Scientist: The target is a DUF6292 domain-containing protein from Amycolatopsis, possibly just one domain of it: MPSVLDTHLDQELALTRGLRGYVSEVATAIGSGGEACTFDFDAPVSAYVALDWRLPAHPGRDVALLWDEAHGWSAAIETHSGEDLIVIAYRGGRPVADPRAVVRFVADVRAGLGSPVPPEPARLTRDELTALLAPYRRPDAR

The starting design is a 63-residue minibinder: QSEKEFEELRRKFELFRSAIRKLIKALEEAGEEELAEEARKFKRSAQSRYRKFVREWRRRLRQ

A model of the two together, with the target as the first chain:
């Protein structure tokens, strides 16, 4: 029987492979790529995607796409230094949305649509999140 | 002392962001789209990794 430690490590690898695959697929779908993505696996689990464009309403500030397990996808403007983020729109709905739905969200944000009011936070367990991300897993080293 | 080093890194990164944006714009205006795309990829990667470093550094200060 596997030890409790071995089971915990397997669950962490499944989550990290799933999230990396998911966010990378979304980043590619919106015209960015895996090189633009970074992750934080401490609670709350989150990701950041750098983008190449700015919004007419915020011409001096870069835009980023954010994800976290409680609130899902959001768009934010960066400060001049790139240290702080101001969320300008949340997608809402399920945190692990189909990548096509995220593409639509980005298009809405570019059209000046969206609300900065955070949605009701999801209360996913780590097992639930891992299961939702399972279709997106990528092999390491591949 | 490490705070001074972080402040210097912040200033250097701000200079980098400004310079790389100007380079990208100049490449686009020159019609050098392939090189412009490589520069944009580099900028996205650097921005994402810098943001992660800042987040991790701030977490250590709160501990």
């Amino acid at each position: 029987m596997p030890s409790v430690l071995d089971t915990h490590l397997d669950q962490e690898l499944a989550l990290t492979r799933g999230l990396r695959g998911y966010v990378s697929e979304v980043a590619t779908a919106i015209g960015s790529g895996g090189e633009a993505c970074t992750f934080d696996f401490d609670a709350p689990v989150s990701a950041y995607v750098a983008l190449d464009w700015r919004l007419p309403a915020h011409p001096g500030r870069d835009v980023a796409l954010l994800w976290d397990e409680a609130h899902g996808w959001s768009a934010a403007i960066e400060t001049h230094s790139g240290e702080d983020l101001i969320v300008i729109a949340y997608r809402g709905g399920r945190p692990v949305a189909d990548p096509r739905a995220v593409v639509r969200f980005v298009a809405d944000v570019r059209a000046g649509l969206g609300s900065p009011v955070p949605p009701e936070p999801a209360r996913l367990t780590r097992d639930e999140l891992t299961a939702l991300l399972a279709p997106y897993r990528r092999p390491d080293a591949r | 002392q490490s705070e001074k080093e972080f402040e210097e890194l912040r200033r250097k990164f701000e200079l980098f962001r400004s310079a790389i944006r100007k380079l990208i714009k100049a490449l686009e205006e020159a019609g050098e789209e392939e090189l412009a795309e490589e520069a944009r990829k580099f900028k996205r990667s650097a921005q994402s990794r810098y943001r992660k470093f800042v987040r991790e550094w701030r977490r250590r200060l709160r501990q």

Where does it sit?

Colleague: Its two helices lie against a largely acidic surface. Helix 1 meets the target's Asp62, Glu78 and the loop from Thr79 to Glu83. Helix 2 runs across the target's Glu35 to Asp40, Tyr48 and Asp52. Every structure and outcome here is computed, and none is measured in a laboratory.

Scientist: What happens with K43I and R59Y together?

Colleague: These helix 2 residues form salt bridges, Lys43 with the target's Asp62 and Arg59 with its Asp40. The mutant ranks worse than the start. Neither new side chain holds a steady contact, and the pose shifts. Losing the charge pairs probably hurts, though their effects can't be separated.

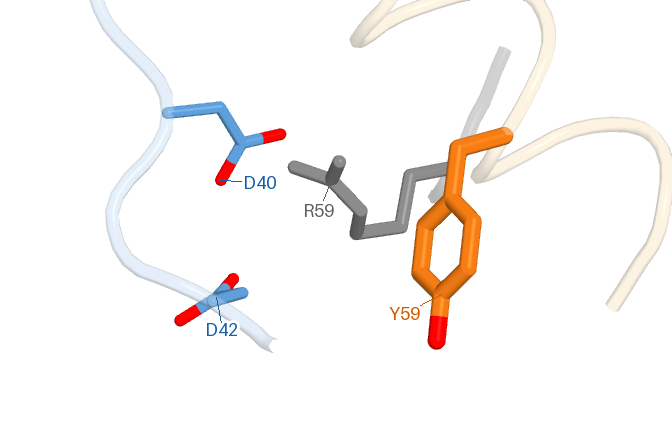
R59Y near the target's Asp40 and Asp42, with the old side chain gray, the new one orange and target residues blue. In every panel, a dashed line is a polar contact in that particular model; only those that persist from model to model count as bonds in the text.

Scientist: And Q47V with R55F, also on helix 2?

Colleague: Gln47 only grazes the target's Tyr48, Ala50, Asp62 and Glu78, while Arg55 pairs with its Asp40. The ranking is about level, so the start remains the running best. Val47 packs against Tyr48 and Ala50, but Phe55 hardly reaches Asp40. Added nonpolar packing may offset the lost salt bridge.

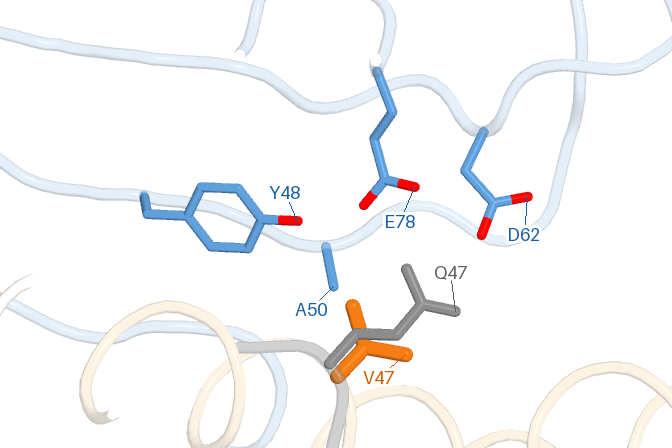
Q47V with the target's Tyr48, Ala50, Asp62 and Glu78.

Scientist: What about K52R?

Colleague: Lys52, on helix 2, rests on the target's Thr38 and hydrogen bonds to its Phe39 backbone. The result is a predicted loss. The binder takes a different pose, with Arg52 bonding to the target's His80 backbone. Since the charge is unchanged, the bulkier tip may fit the original spot poorly.

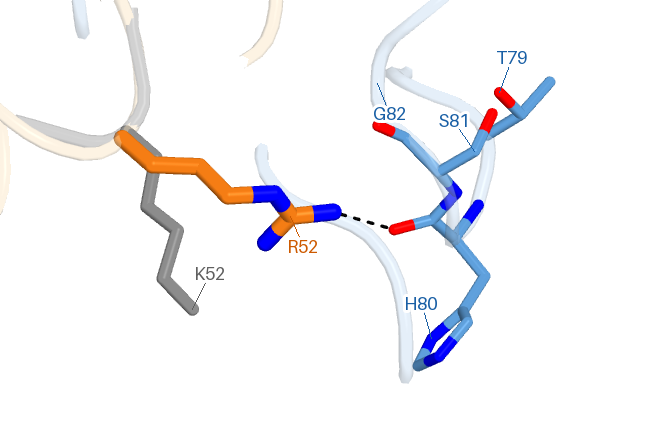
K52R with the target's Thr79 to Gly82, the old binder overlaid on the new pose.

Scientist: How does R17H with R51S fare?

Colleague: Arg17, on helix 1, pairs with the target's Asp62 and Glu78 and bonds to its backbone from Thr79 to Ser81. Arg51, on helix 2, lies against the target's Tyr48 and Leu85. The mutant roughly ties with the start and isn't kept. It docks differently, with His17 skimming the target's Phe39 and Asp40, and Ser51 against its Ala36 and Tyr48. That alternative arrangement may compensate for the lost contacts.

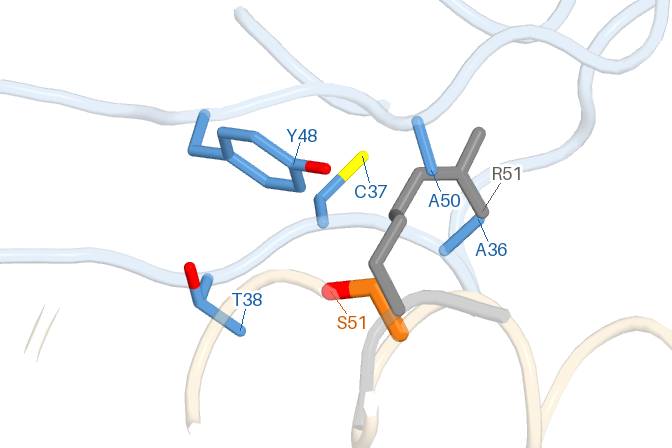
R51S with the target's Ala36, Cys37, Thr38, Tyr48 and Ala50, the old binder overlaid on the new pose.

Scientist: Suppose the only substitution is R17P.

Colleague: That replaces the same arginine, which links the target's Asp62 and Glu78 to the loop. It ranks far worse. Pro17 ends up against the target's Asp40 in another pose. Proline has neither the charge nor the hydrogen bond donors, and probably disturbs the helix too.

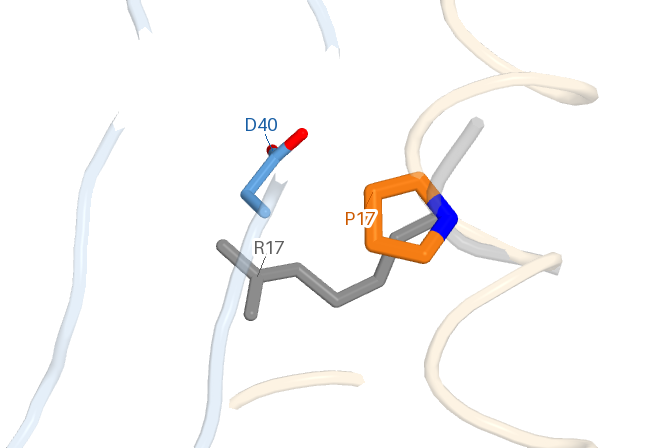
R17P with the target's Asp40, the old binder overlaid on the new pose.

Scientist: What does R49L do?

Colleague: Arg49, on helix 2, bonds to the target's Glu35 backbone and leans on its Thr38. The predicted loss is large. No reliable pose emerges, so there are no new contacts to read. Leucine's side chain can't make that hydrogen bond, which may be the cause.

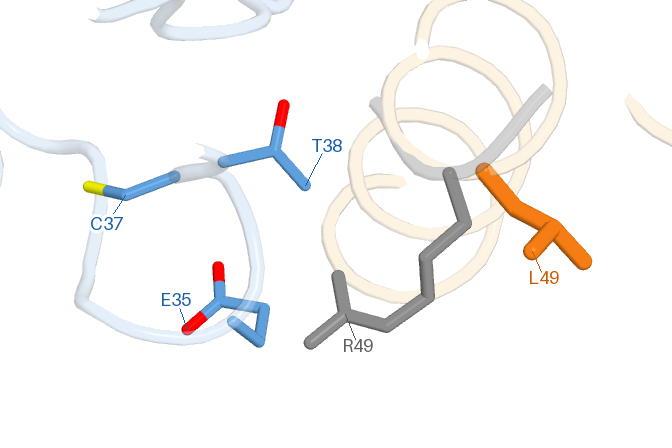
R49L overlaid on the earlier design's pose, with the target's Glu35, Cys37 and Thr38.

Scientist: And R44L combined with R51F?

Colleague: Arg44, on helix 2, pairs with the target's Glu35 and Asp52, bonds to its Ser32, and covers its Ala36 and Ala50. Arg51 rests on the target's Tyr48 and Leu85. This mutant ranks much worse, and its placement is uncertain. Nonpolar groups plausibly suit this acidic surface poorly, but either substitution could be responsible.

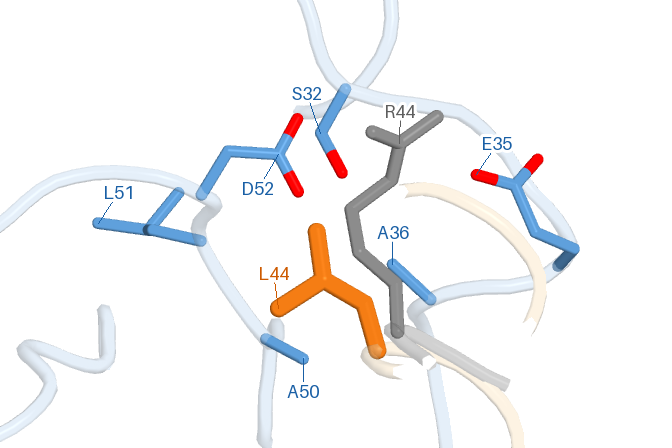
R44L overlaid on the earlier design's pose, with the target's Ser32, Glu35, Ala36 and Ala50 to Asp52.

Scientist: How about R17Y?

Colleague: The ring replaces the arginine that holds the target's Asp62, Glu78 and loop backbone. It brings a large predicted loss. The binder reorients, leaving Tyr17 just brushing the target's Phe39. A neutral hydroxyl probably can't stand in for a charged group with several donors.

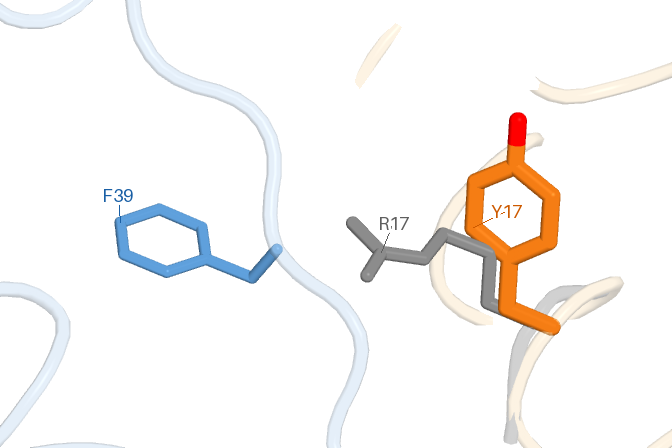
R17Y with the target's Phe39, the old binder overlaid on the new pose.

Scientist: What comes of R10K?

Colleague: Arg10, on helix 1, lies against the target's Ser81 and forms a salt bridge with its Glu83. The mutant ranks better and becomes the running best, so Lys10 carries forward. Lysine keeps both contacts. Elsewhere the binder's Ser48 gains packing on the target's Cys37, while helix 1 loses some packing on the loop. A small resettling may help, but the contacts give no clear explanation.

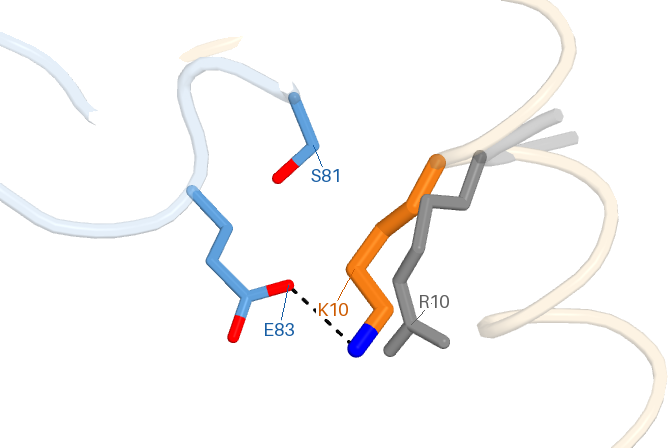
R10K with the target's Ser81 and Glu83.

Scientist: On that design, what does R21E do?

Colleague: Arg21, on helix 1, sits against the target's Arg54, a like charge. Reversing its charge ranks worse. Glu21 does pair with Arg54, but it also lies near the target's Asp62, so it probably trades one repulsion for another.

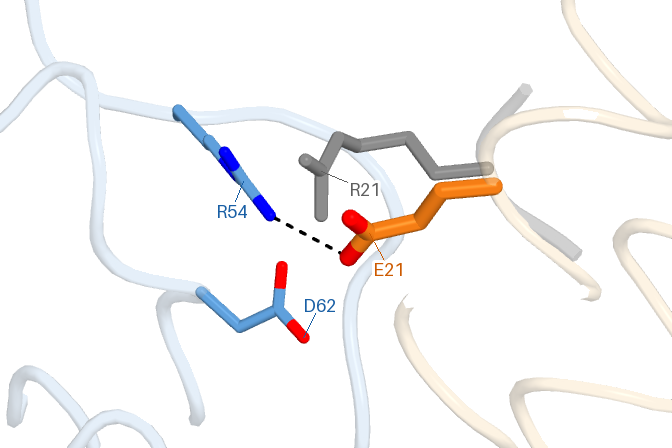
R21E with the target's Arg54 and Asp62.

Scientist: And K43L by itself?

Colleague: Lys43 makes the salt bridge from helix 2 to the target's Asp62. The mutant falls far below the running best. Leu43 has no lasting contact, and the pose changes. Together with the earlier isoleucine mutant, this suggests the charge helps locate the binder.

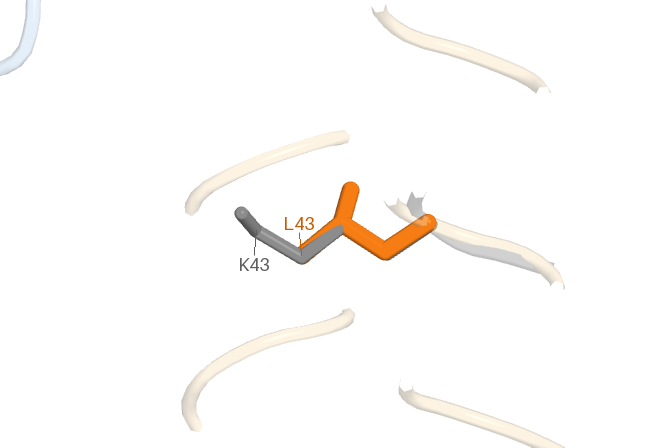
K43L, the old binder overlaid on the new pose, with no target residue near enough to draw.

Scientist: What if R17P comes with R59F?

Colleague: Here Arg17 engages the target's Asp62, Glu78, Thr79 and His80, and Arg59 pairs with its Asp40 and Asp42. Again the predicted loss is large. In the changed pose, Pro17 scarcely meets Asp40 and Phe59 finds no steady partner. Proline alone already does badly, so this says little about position 59.

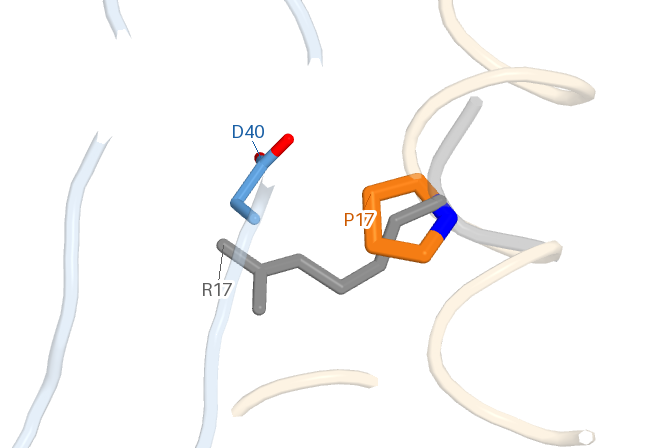
R17P with the target's Asp40, the old binder overlaid on the new pose.

Scientist: How does R17N compare?

Colleague: It puts a small amide where arginine reaches the target's two acids and the Thr79 and His80 backbone. It ranks far worse. The binder sits differently, with Asn17 only loosely near the target's Thr38 to Asp40. Polarity without length or charge seems insufficient.

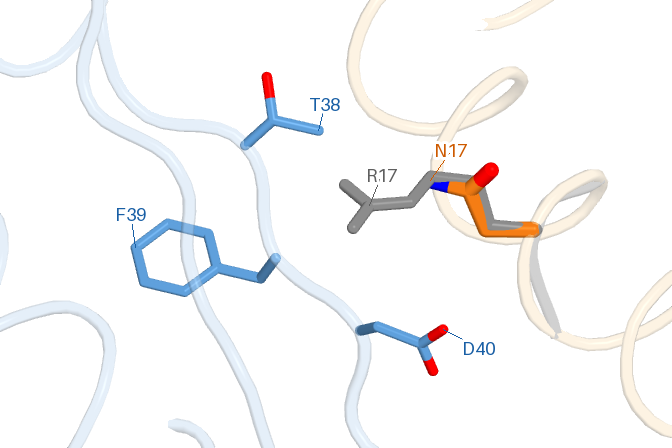
R17N with the target's Thr38, Phe39 and Asp40, the old binder overlaid on the new pose.

Scientist: What about E3R with S48A?

Colleague: Glu3, on helix 1, has no steady target contact. Ser48, on helix 2, bonds to the target's Glu35 backbone and packs on its Ala36, Cys37, Thr38 and Tyr48. This is a predicted gain, and both substitutions join Lys10 in the running best. Ala48 still packs on Ala36, Cys37 and Tyr48, and the binder's Gln47 gains contact with the target's Ala50. Alanine favors helices and may suit this nonpolar patch. Arg3 makes no steady contact, but its charge could help from a distance, so neither gets sole credit.

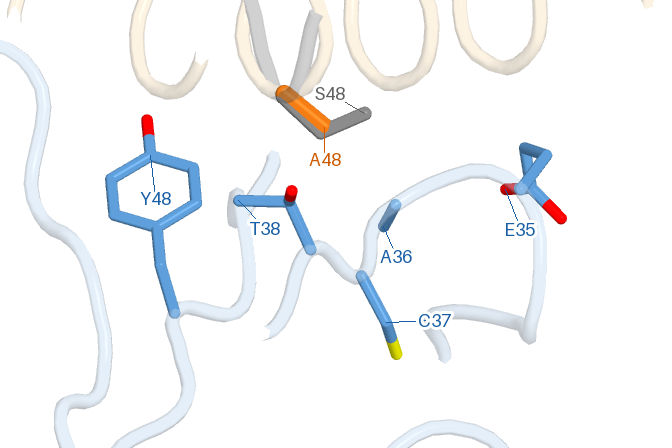
S48A with the target's Glu35 to Thr38 and Tyr48.

Scientist: And S45K on top of those?

Colleague: Ser45, on helix 2, rests against the target's Glu35. The ranking is essentially unchanged, so serine stays. Lys45 also packs on Glu35 but forms no salt bridge, which may be why the charge adds nothing evident.

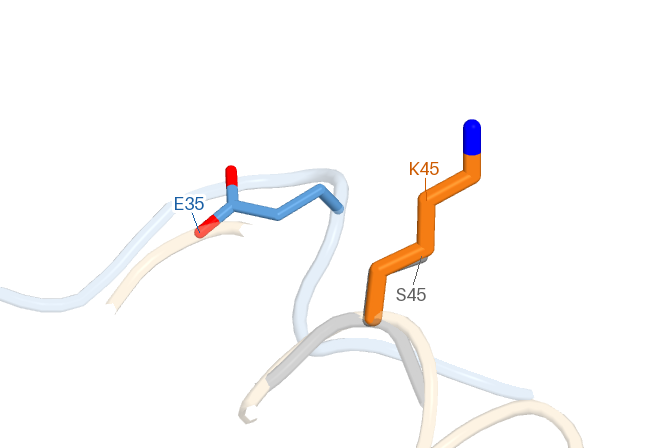
S45K with the target's Glu35.

Scientist: What happens with R44S?

Colleague: Arg44 spans the target's Glu35 and Asp52 and contacts its Ser32, Ala36 and Ala50. Serine ranks worse. It touches only Ala36, and the binder's Gln47 and Ala48 lose some packing too. It is probably too short to serve this site, and it lacks the charge.

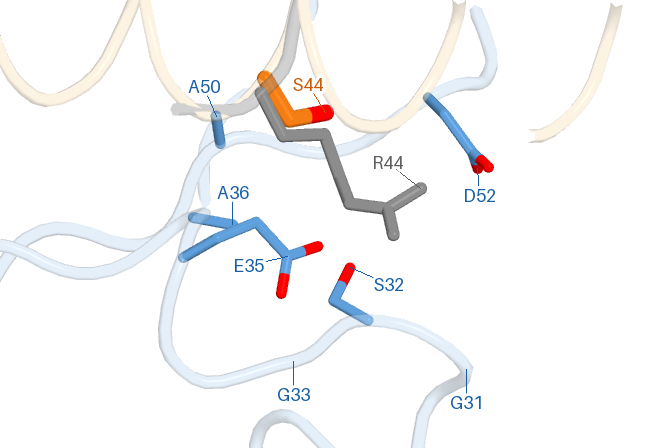
R44S with the target's Gly31 to Gly33, Glu35, Ala36, Ala50 and Asp52.

Scientist: How does R17Y fare alongside R40L?

Colleague: Arg17 holds the target's Asp62 and loop backbone, and Arg40, on helix 2, lies against its Asp52. The pair gives a large predicted loss. In a different pose, Tyr17 grazes the target's Phe39 and Asp40, and Leu40 has no stable contact. The result resembles tyrosine alone, so the leucine's part is unclear.

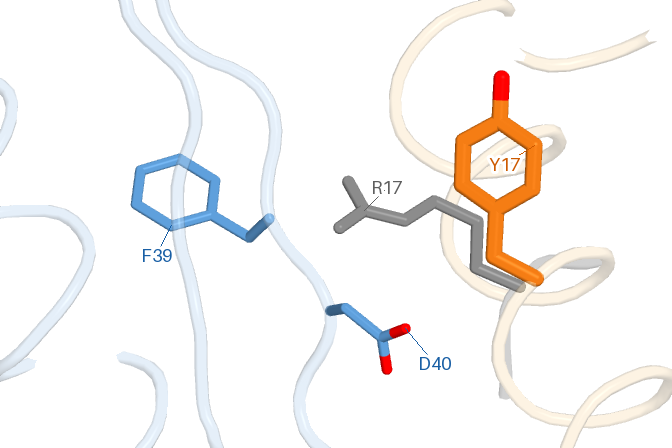
R17Y with the target's Phe39 and Asp40, the old binder overlaid on the new pose.

Scientist: And R44N?

Colleague: This replaces the arginine bridging the target's Glu35 and Asp52 and bonding to its Ser32. The mutant ranks worse. Asn44 keeps the packing on the target's Ala36 and Ala50, and the binder's Arg40 picks up a salt bridge to Asp52. That apparently can't make up for the missing polar contacts.

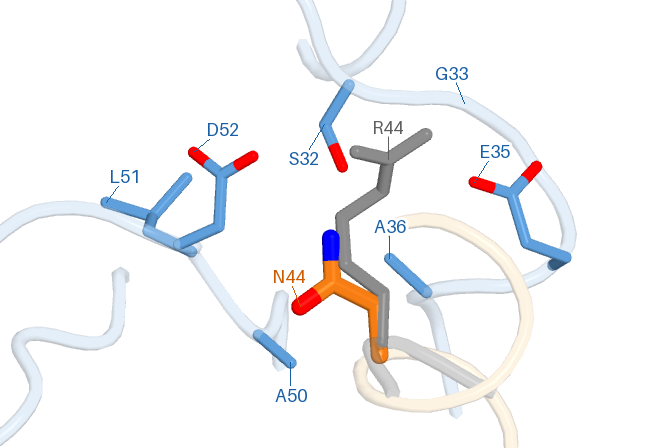
R44N with the target's Ser32, Gly33, Glu35, Ala36 and Ala50 to Asp52.

Scientist: What about R17Q with R55Y?

Colleague: Arg17 pairs with the target's Asp62 and bonds to its Thr79 and His80 backbone. Arg55 pairs with the target's Asp40 and bonds to its Phe39 backbone. The outcome is a predicted loss. Gln17 just brushes His80, and Tyr55 makes only glancing contacts. The binder's Arg51 gains a salt bridge to the target's Glu78, but that seemingly doesn't offset the two lost.

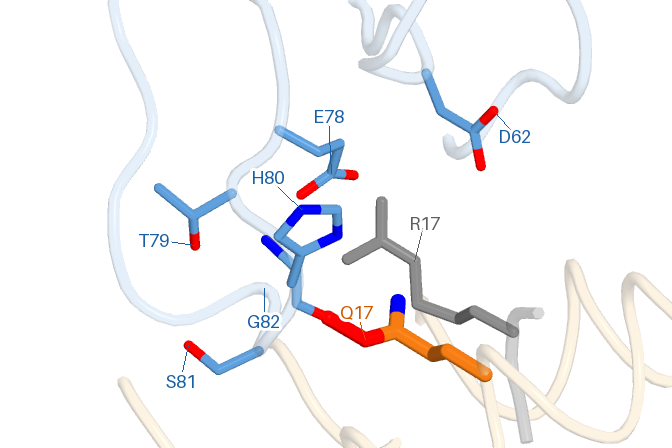
R17Q with the target's Asp62 and Glu78 to Gly82.

Scientist: Which design is best overall?

Colleague: The one carrying E3R, R10K and S48A. It ranks far better than the start, and its interface is predicted with confidence: QSRKEFEELKRKFELFRSAIRKLIKALEEAGEEELAEEARKFKRSAQARYRKFVREWRRRLRQ

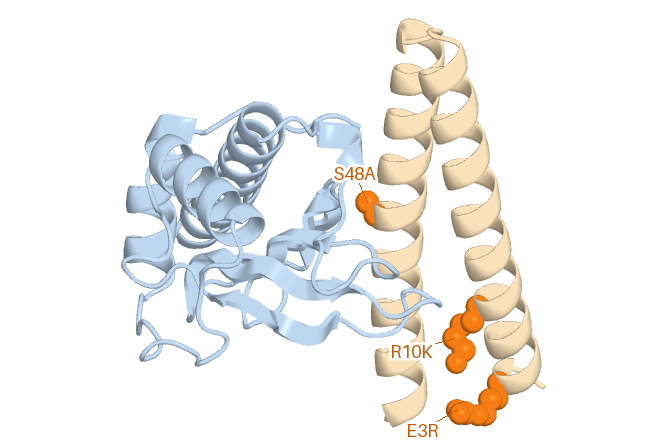
The final complex, with the target pale blue, the binder pale orange and side chains that differ from the start as orange spheres.

Scientist: So what does this target want from a binder?

Colleague: The predictions favor long, positive side chains that reach its acids and backbone. That means Arg17 and Lys43 toward the target's Asp62, Arg44 between its Glu35 and Asp52, and Arg49 along the backbone near its Cys37. Lysine is preferred to arginine at binder positions 10 and 52. Arg55, Arg58 and Arg59 add salt bridges, though their individual worth is untested. Alanine at 48 fits against the target's Ala36, Cys37 and Tyr48, with its benefit seen only alongside Arg3, and position 45 accepts serine or lysine.

They disfavor leucine at 43 or 49, short neutral residues at 44, and glutamate at 21. Proline, tyrosine and asparagine at 17 are also best avoided. The only mutant that holds level without Arg17 has histidine there, serine at 51 and a different pose.